Mutating a nanobody against a YokE-like PH domain protein

A phenylalanine on a loop is the most distinctive residue of this site, which also takes in a helix bearing glutamates, a tyrosine and a lysine. The target is a YokE-like PH domain-containing protein from Bacilli, possibly just one domain of it, and the binder is a nanobody. Nothing here is measured in a lab: all structures and binding effects are computed predictions.

Target sequence: MDREDIILKLKEYISVKENRVVEKETPISNISFALMRDRLVGKGRILEENLNIPYYIIDVKSGFLNKNSAIVFIKWNIDKLEIYAYANEGLINQHTADEVVEYLVEKIINPV

Starting nanobody: QVQLQESGGGLVQPGGSLRLSCAASGRTKSLFAMGWFRQAPGKGREFVASILLYNGQTDYTDSVKGRFTISRDNAKNTMYLQMNNLKPEDTATYYCARSEELYHGYGESDYDHWGQGTQVTVSS

Folding the sequences together gives this model.
Amino acid sequence: MDREDIILKLKEYISVKENRVVEKETPISNISFALMRDRLVGKGRILEENLNIPYYIIDVKSGFLNKNSAIVFIKWNIDKLEIYAYANEGLINQHTADEVVEYLVEKIINPV
Amino acid sequence: QVQLQESGGGLVQPGGSLRLSCAASGRTKSLFAMGWFRQAPGKGREFVASILLYNGQTDYTDSVKGRFTISRDNAKNTMYLQMNNLKPEDTATYYCARSEELYHGYGESDYDHWGQGTQVTVSS
């Protein structure tokens, strides 16, 4: 899947302004798809699972009393995660999506 | 592990100002929400203010809105509470708190790490 395919997937769940999508690529080692899936348990509501590519699309709540949310696409590869996120905020920035992306990366890589 | 260190408390007259600081050290990349709580004698800890690490969104308890401002300096892993127009009712031990989760609210149980507290006394 390339960037345009991923944006089309996000648009199935949220109205997206394409140049505002938060994108992060994070290197990983010794993290299987199954382990990543386990570390995502309880972190959001799964909207879509594809075991063939593989990827997840999840709805993640955040902030004071869960007043914020973001839609996140996560594609797993043996050596990296590709993460795309978008939040339906009243402002044009995507700081909620930034927050959610950093949180998920931390929980997948350093779950503590 | 994470350690939190408060500073900036003291004795001040009504109407005065203080600025509290909370420095975080250790494994701070796992921290997302930051907050201040306070505890007056004979009372439980009550929520004062919170701020998110990345998006900077703030929330305040009603009794401090317009008088207190929470802020952060991510480069220094430090958050601040600017307290203006202090009242005797603000007298308490102030605690900084940090959460490893994106969710947070009014409850102590929403926060995972705590400082030792700093005393603020507002008296004539």

Numbering runs sequentially along each chain, with no antibody scheme. The starting model puts the nanobody's CDR3 against the target loop around F64 and the helix from D98 to K107, with CDR1 and CDR2 on either side. Each design is one mutation on the best design so far, initially the starting nanobody.

1. With S30->G introduced in CDR1, predicted affinity falls sharply. The serine only grazes target E106, yet the glycine variant has no reliable binding pose. So faint a contact hardly explains this; the more flexible glycine may unsettle CDR1. S30 stays.

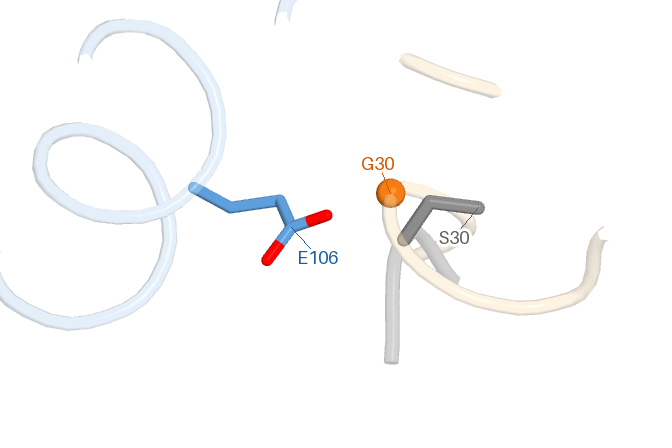
S30->G near target E106, with the old side chain in gray, the new one in orange and target residues in blue. Each close-up shows one of several predicted models, with close polar atoms joined by dashes; only those that persist from model to model count as bonds in the text.

2. Following Y103->Q in the binder's CDR3, the modelled complex is less stable. The tyrosine lies against target L65 and N66. Glutamine keeps N66, loses L65 and reaches target K61, hydrogen bonding to its backbone, while binder Q57 gains a hydrogen bond to target Q94. The new polar contacts apparently do not repay the loss of a ring against leucine, and the tyrosine is kept.

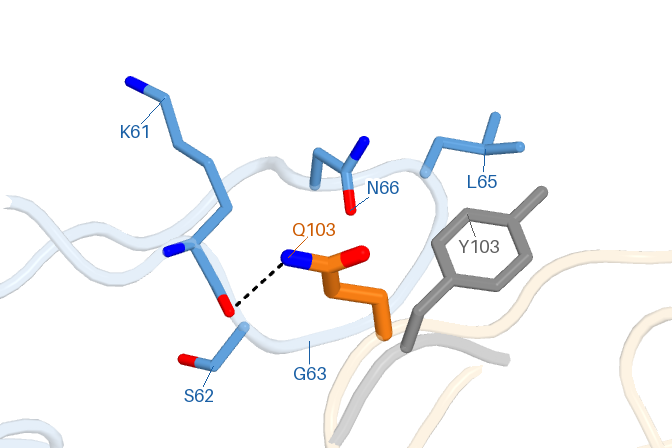
Binder Y103->Q with target K61, S62, G63, L65 and N66.

3. The binder is altered by E100->D in CDR3, and its predicted grip is much looser. The glutamate makes a backbone hydrogen bond with target K107; with aspartate, the binder cannot be placed with confidence. Charge and backbone atoms are unchanged, so the shorter side chain may reach less well or favor another loop shape. E100 stays.

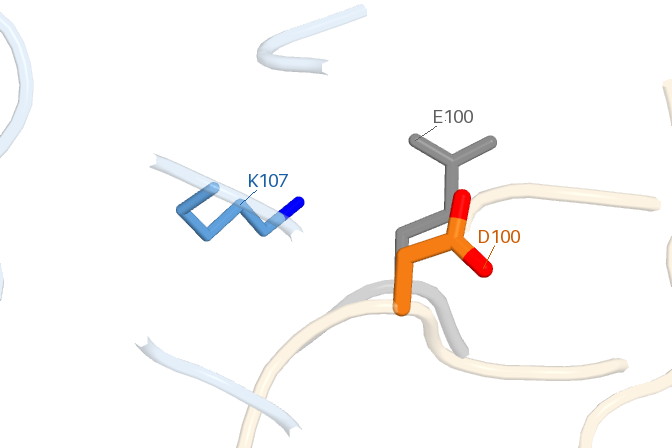
Binder E100->D beside target K107.

4. If E101->W is introduced into CDR3, binding is expected to weaken greatly. The glutamate forms a salt bridge with target K107 and a hydrogen bond with target Y103. Tryptophan brings bulk and no charge to this polar spot, which probably explains why no convincing pose emerges. The mutation is dropped.

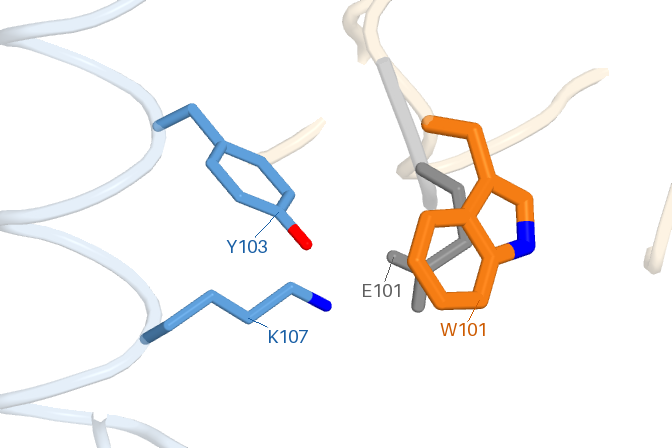
Binder E101->W, overlaid on the earlier pose, with target Y103 and K107.

5. Versus the best design so far, R27->N in CDR1 is predicted to bind far worse. Arginine pairs with the charge of target E106, hydrogen bonds to the backbone of target N110 and rests against V112. The variant has no dependable pose, plausibly because asparagine is too short and too neutral to do those jobs. R27 remains.

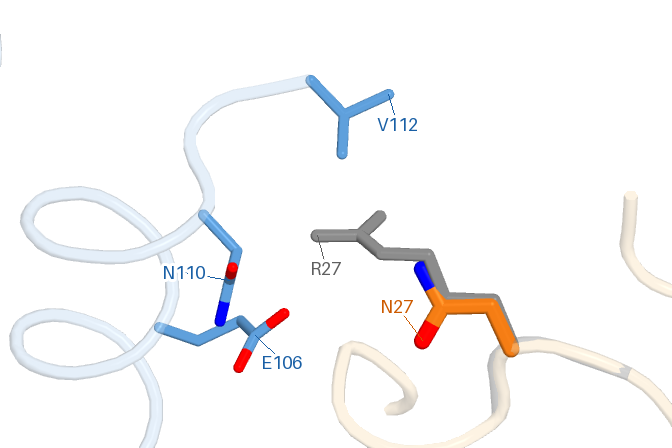
Binder R27->N, overlaid on the earlier pose, with target E106, N110 and V112.

6. Through K29->H, also in CDR1, computed affinity drops steeply. The lysine merely brushes target E106, but with histidine the binding mode becomes uncertain. The contacts say little here, though giving up a positive charge near an acidic helix could matter. The lysine is retained.

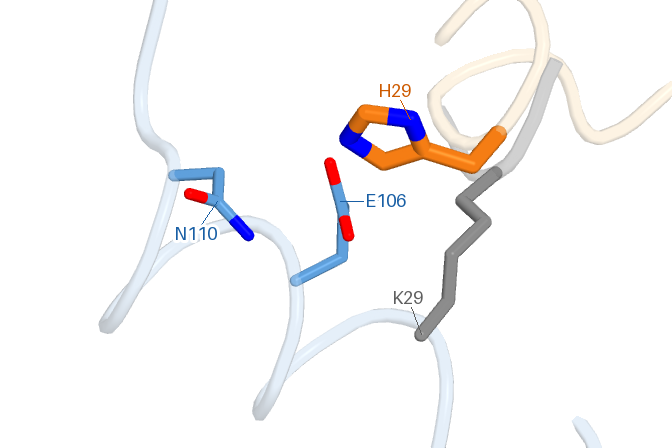
Binder K29->H near target E106 and N110.

7. With N55->E in CDR2, predicted affinity falls a long way. Asparagine sits against target H95 and makes a backbone hydrogen bond with target E99. Glutamate would bring a negative charge close to E99, and repulsion may be why the variant finds no clear pose. N55 stays.

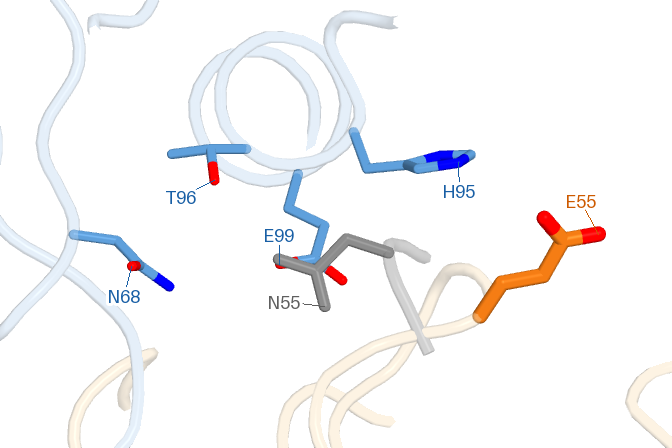
Binder N55->E with target N68, H95, T96 and E99.

8. Following L102->Y in CDR3, the complex is predicted to be far less stable. Leucine nestles among target S62, E99, V100 and Y103, where loop meets helix, and its backbone hydrogen bonds to that of target G63. The tyrosine variant cannot be docked reliably, which suggests this recess is too tight for the larger ring. The leucine is kept.

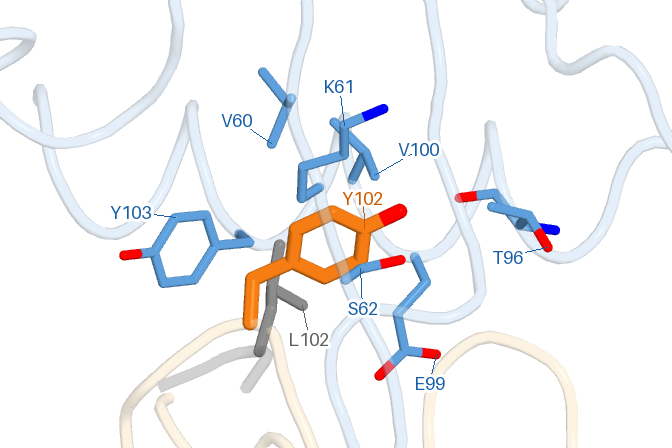
Binder L102->Y, overlaid on the earlier pose, with target residues including S62, E99, V100 and Y103.

9. Binder Y106->E, in CDR3, loosens the modelled grip considerably. Both side chains touch target F64, but a carboxylate is presumably a poor partner for a phenyl ring. The binder also loses its hold on target K67, both the contact from Q57 and the salt bridge from D59. The tyrosine stays.

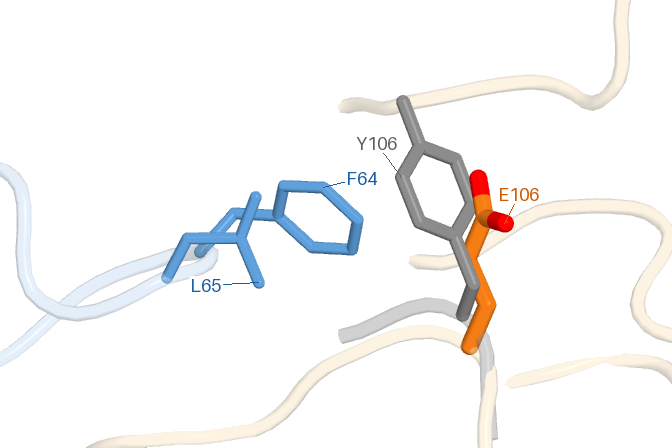
Binder Y106->E with target F64 and L65.

10. If L52->G is made in CDR2, binding is expected to improve greatly. Leucine lies against target G63 and E99, whereas glycine makes no lasting contact. Elsewhere, binder Y106 gains contact with target L65, and binder Y54 loses its backbone hydrogen bond to target E99. That trade does not obviously account for so large a gain; perhaps removing the leucine relieves crowding and lets the target loop settle against CDR3. This becomes the best design so far, and the following designs carry G52.

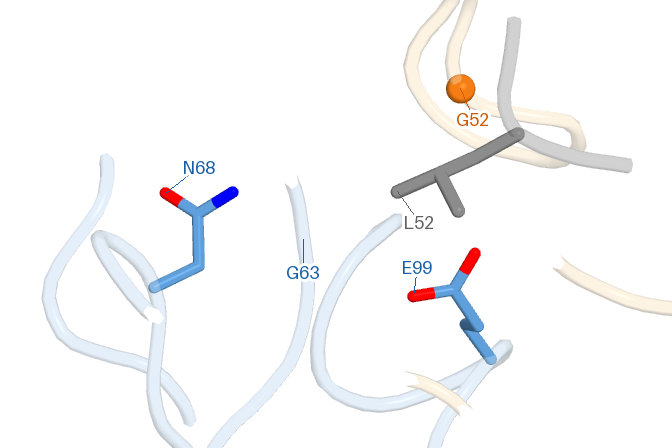
Binder L52->G with target G63, N68 and E99.

11. Against that design, H104->T in CDR3 is predicted to bind worse. Histidine lies along target G63 and F64, hydrogen bonds to the F64 backbone and pairs backbone to backbone with target L65. Threonine keeps the L65 pairing, still touches F64 and adds a backbone pairing with G63, but loses the bond to F64 and the packing against G63. A small branched side chain probably covers this loop less well than a flat ring. The mutation is not kept.

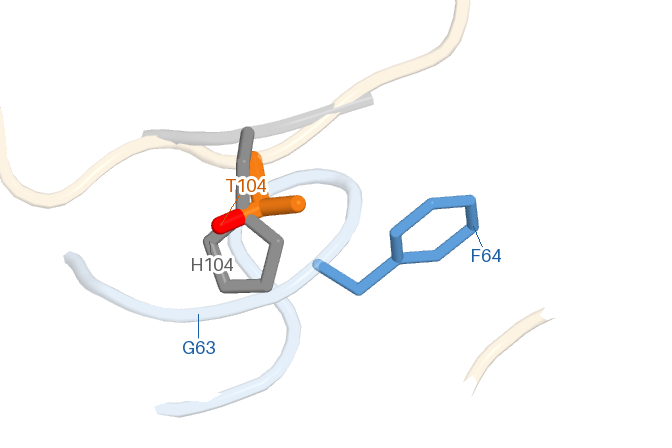
Binder H104->T with target G63 and F64.

12. The binder is modified by F32->W in CDR1, and its computed affinity falls. Phenylalanine rests on target E102 and Y103. Tryptophan keeps these and extends to target E99, but binder S30 loses touch with target E106. The larger ring may nudge CDR1 out of place, so F32 stays.

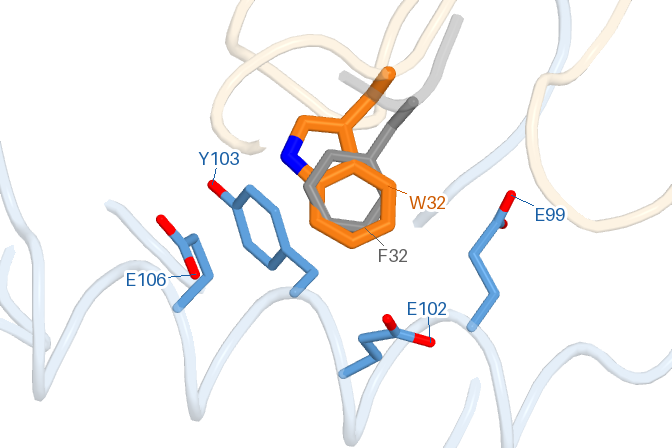
Binder F32->W with target E99, E102, Y103 and E106.

13. With N55->V in CDR2, predicted affinity goes down. In the G52 background, the asparagine only skims target N68, and valine makes no persistent contact. Binder L53 gains packing and a backbone hydrogen bond with target E99, while target E106 exchanges binder S30 for F32. These shifts do not clearly explain the loss. Since glutamate also fares poorly here, asparagine may suit the shape of the CDR2 turn, and it is retained.

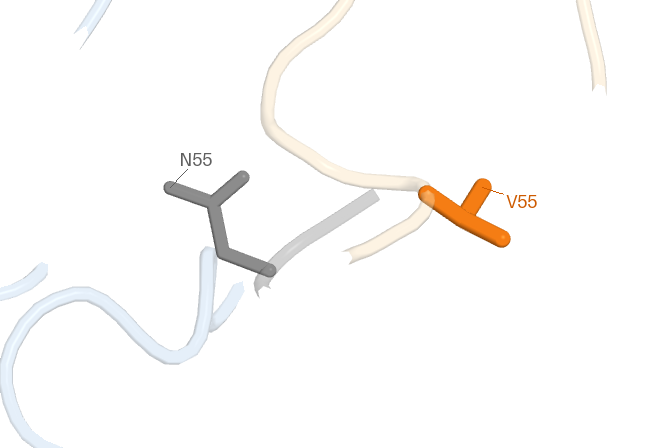
Binder N55->V, with the old binder overlaid on the new pose and no target residue close enough to draw.

14. Following binder Y106->A in CDR3, the modelled complex is much less stable. The tyrosine now covers both target F64 and L65, while alanine scarcely reaches F64. Together with the glutamate result, this suggests that the position needs a large ring against the hydrophobic loop. The tyrosine remains.

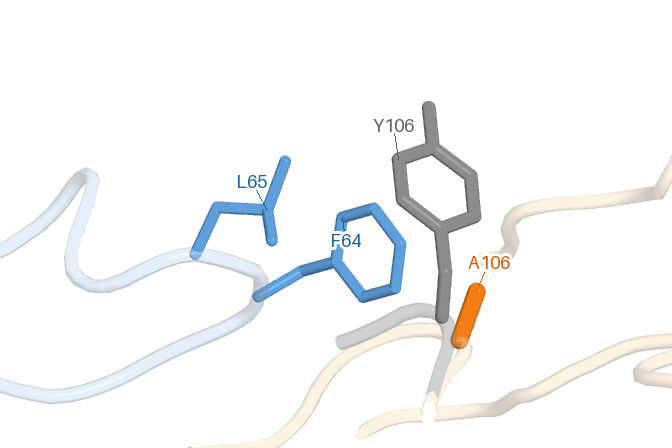
Binder Y106->A with target F64 and L65.

15. The binder is altered by Y54->F in CDR2, and its predicted grip stays about the same. Either ring lies against target H95, D98, E99 and E102, so the hydroxyl appears to add little. With no gain, the tyrosine is kept.

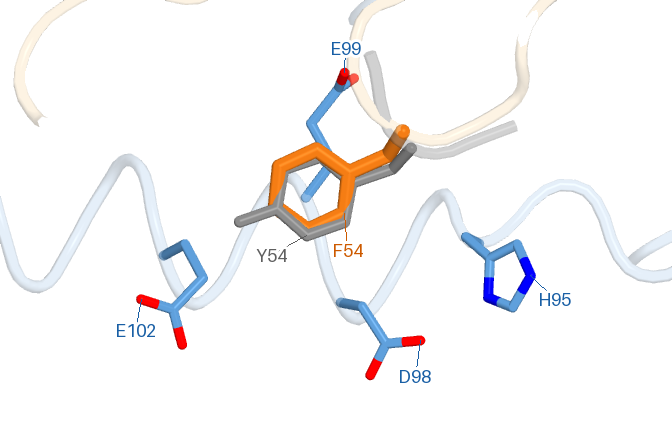
Binder Y54->F with target H95, D98, E99 and E102.

16. If G105->Y is introduced into CDR3, binding is expected to become far weaker. Glycine makes only glancing contact with target F64 and L65, and the tyrosine variant has no trustworthy pose. There may be no room for a ring, or the loop may need a backbone conformation that glycine adopts easily. G105 stays.

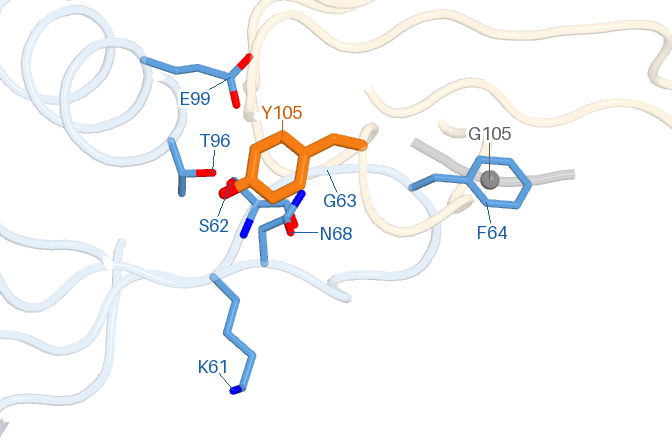
Binder G105->Y, overlaid on the earlier pose, with target residues including S62, G63, F64 and N68.

17. Versus the best design so far, H104->Y in CDR3 is predicted to bind better. Like histidine, tyrosine lies along target G63 and F64 and keeps the backbone pairing with L65. The hydrogen bond to the F64 backbone goes, and binder F32 gains contact with target E99. Threonine loses that same bond and does worse, so aromatic surface seems to matter more here than the bond. The mutation is kept.

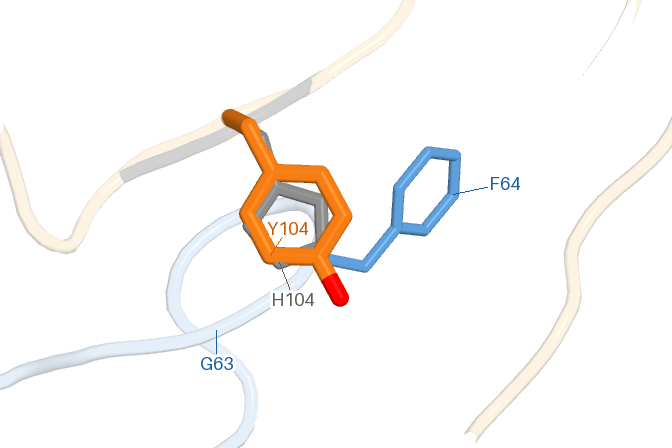
Binder H104->Y with target G63 and F64.

The best design overall carries L52->G and H104->Y. It is predicted to bind far better than the starting nanobody, with a confidently modelled interface.

Final nanobody: QVQLQESGGGLVQPGGSLRLSCAASGRTKSLFAMGWFRQAPGKGREFVASIGLYNGQTDYTDSVKGRFTISRDNAKNTMYLQMNNLKPEDTATYYCARSEELYYGYGESDYDHWGQGTQVTVSS

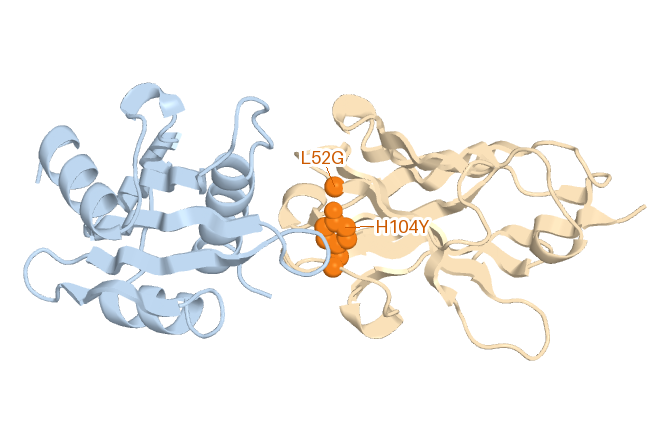
The whole final complex, target in pale blue and binder in pale orange, with the side chains that differ from the start as orange spheres.

For this target, the predictions favor aromatic cover over the loop from G63 to N66. Binder Y103, Y104 and Y106 supply it, with framework F47 also against target F64, while the backbones of binder L102 and Y104 pair with the loop. Between loop and helix, they favor leucine at binder position 102. Along the helix, they favor phenylalanine at binder 32, either tyrosine or phenylalanine at 54, and matched charges: binder R27 for target E106, and binder E100 and E101 for target K107.

They also favor glycine at binder 52 and 105, and leaving binder K29, S30 and N55 alone despite their light contacts. The changes to avoid are larger rings at binder 32 or 102, any of the tested small or polar replacements for the CDR3 rings, a shorter acid at 100, loss of the salt bridges to the helix, and added negative charge near target E99.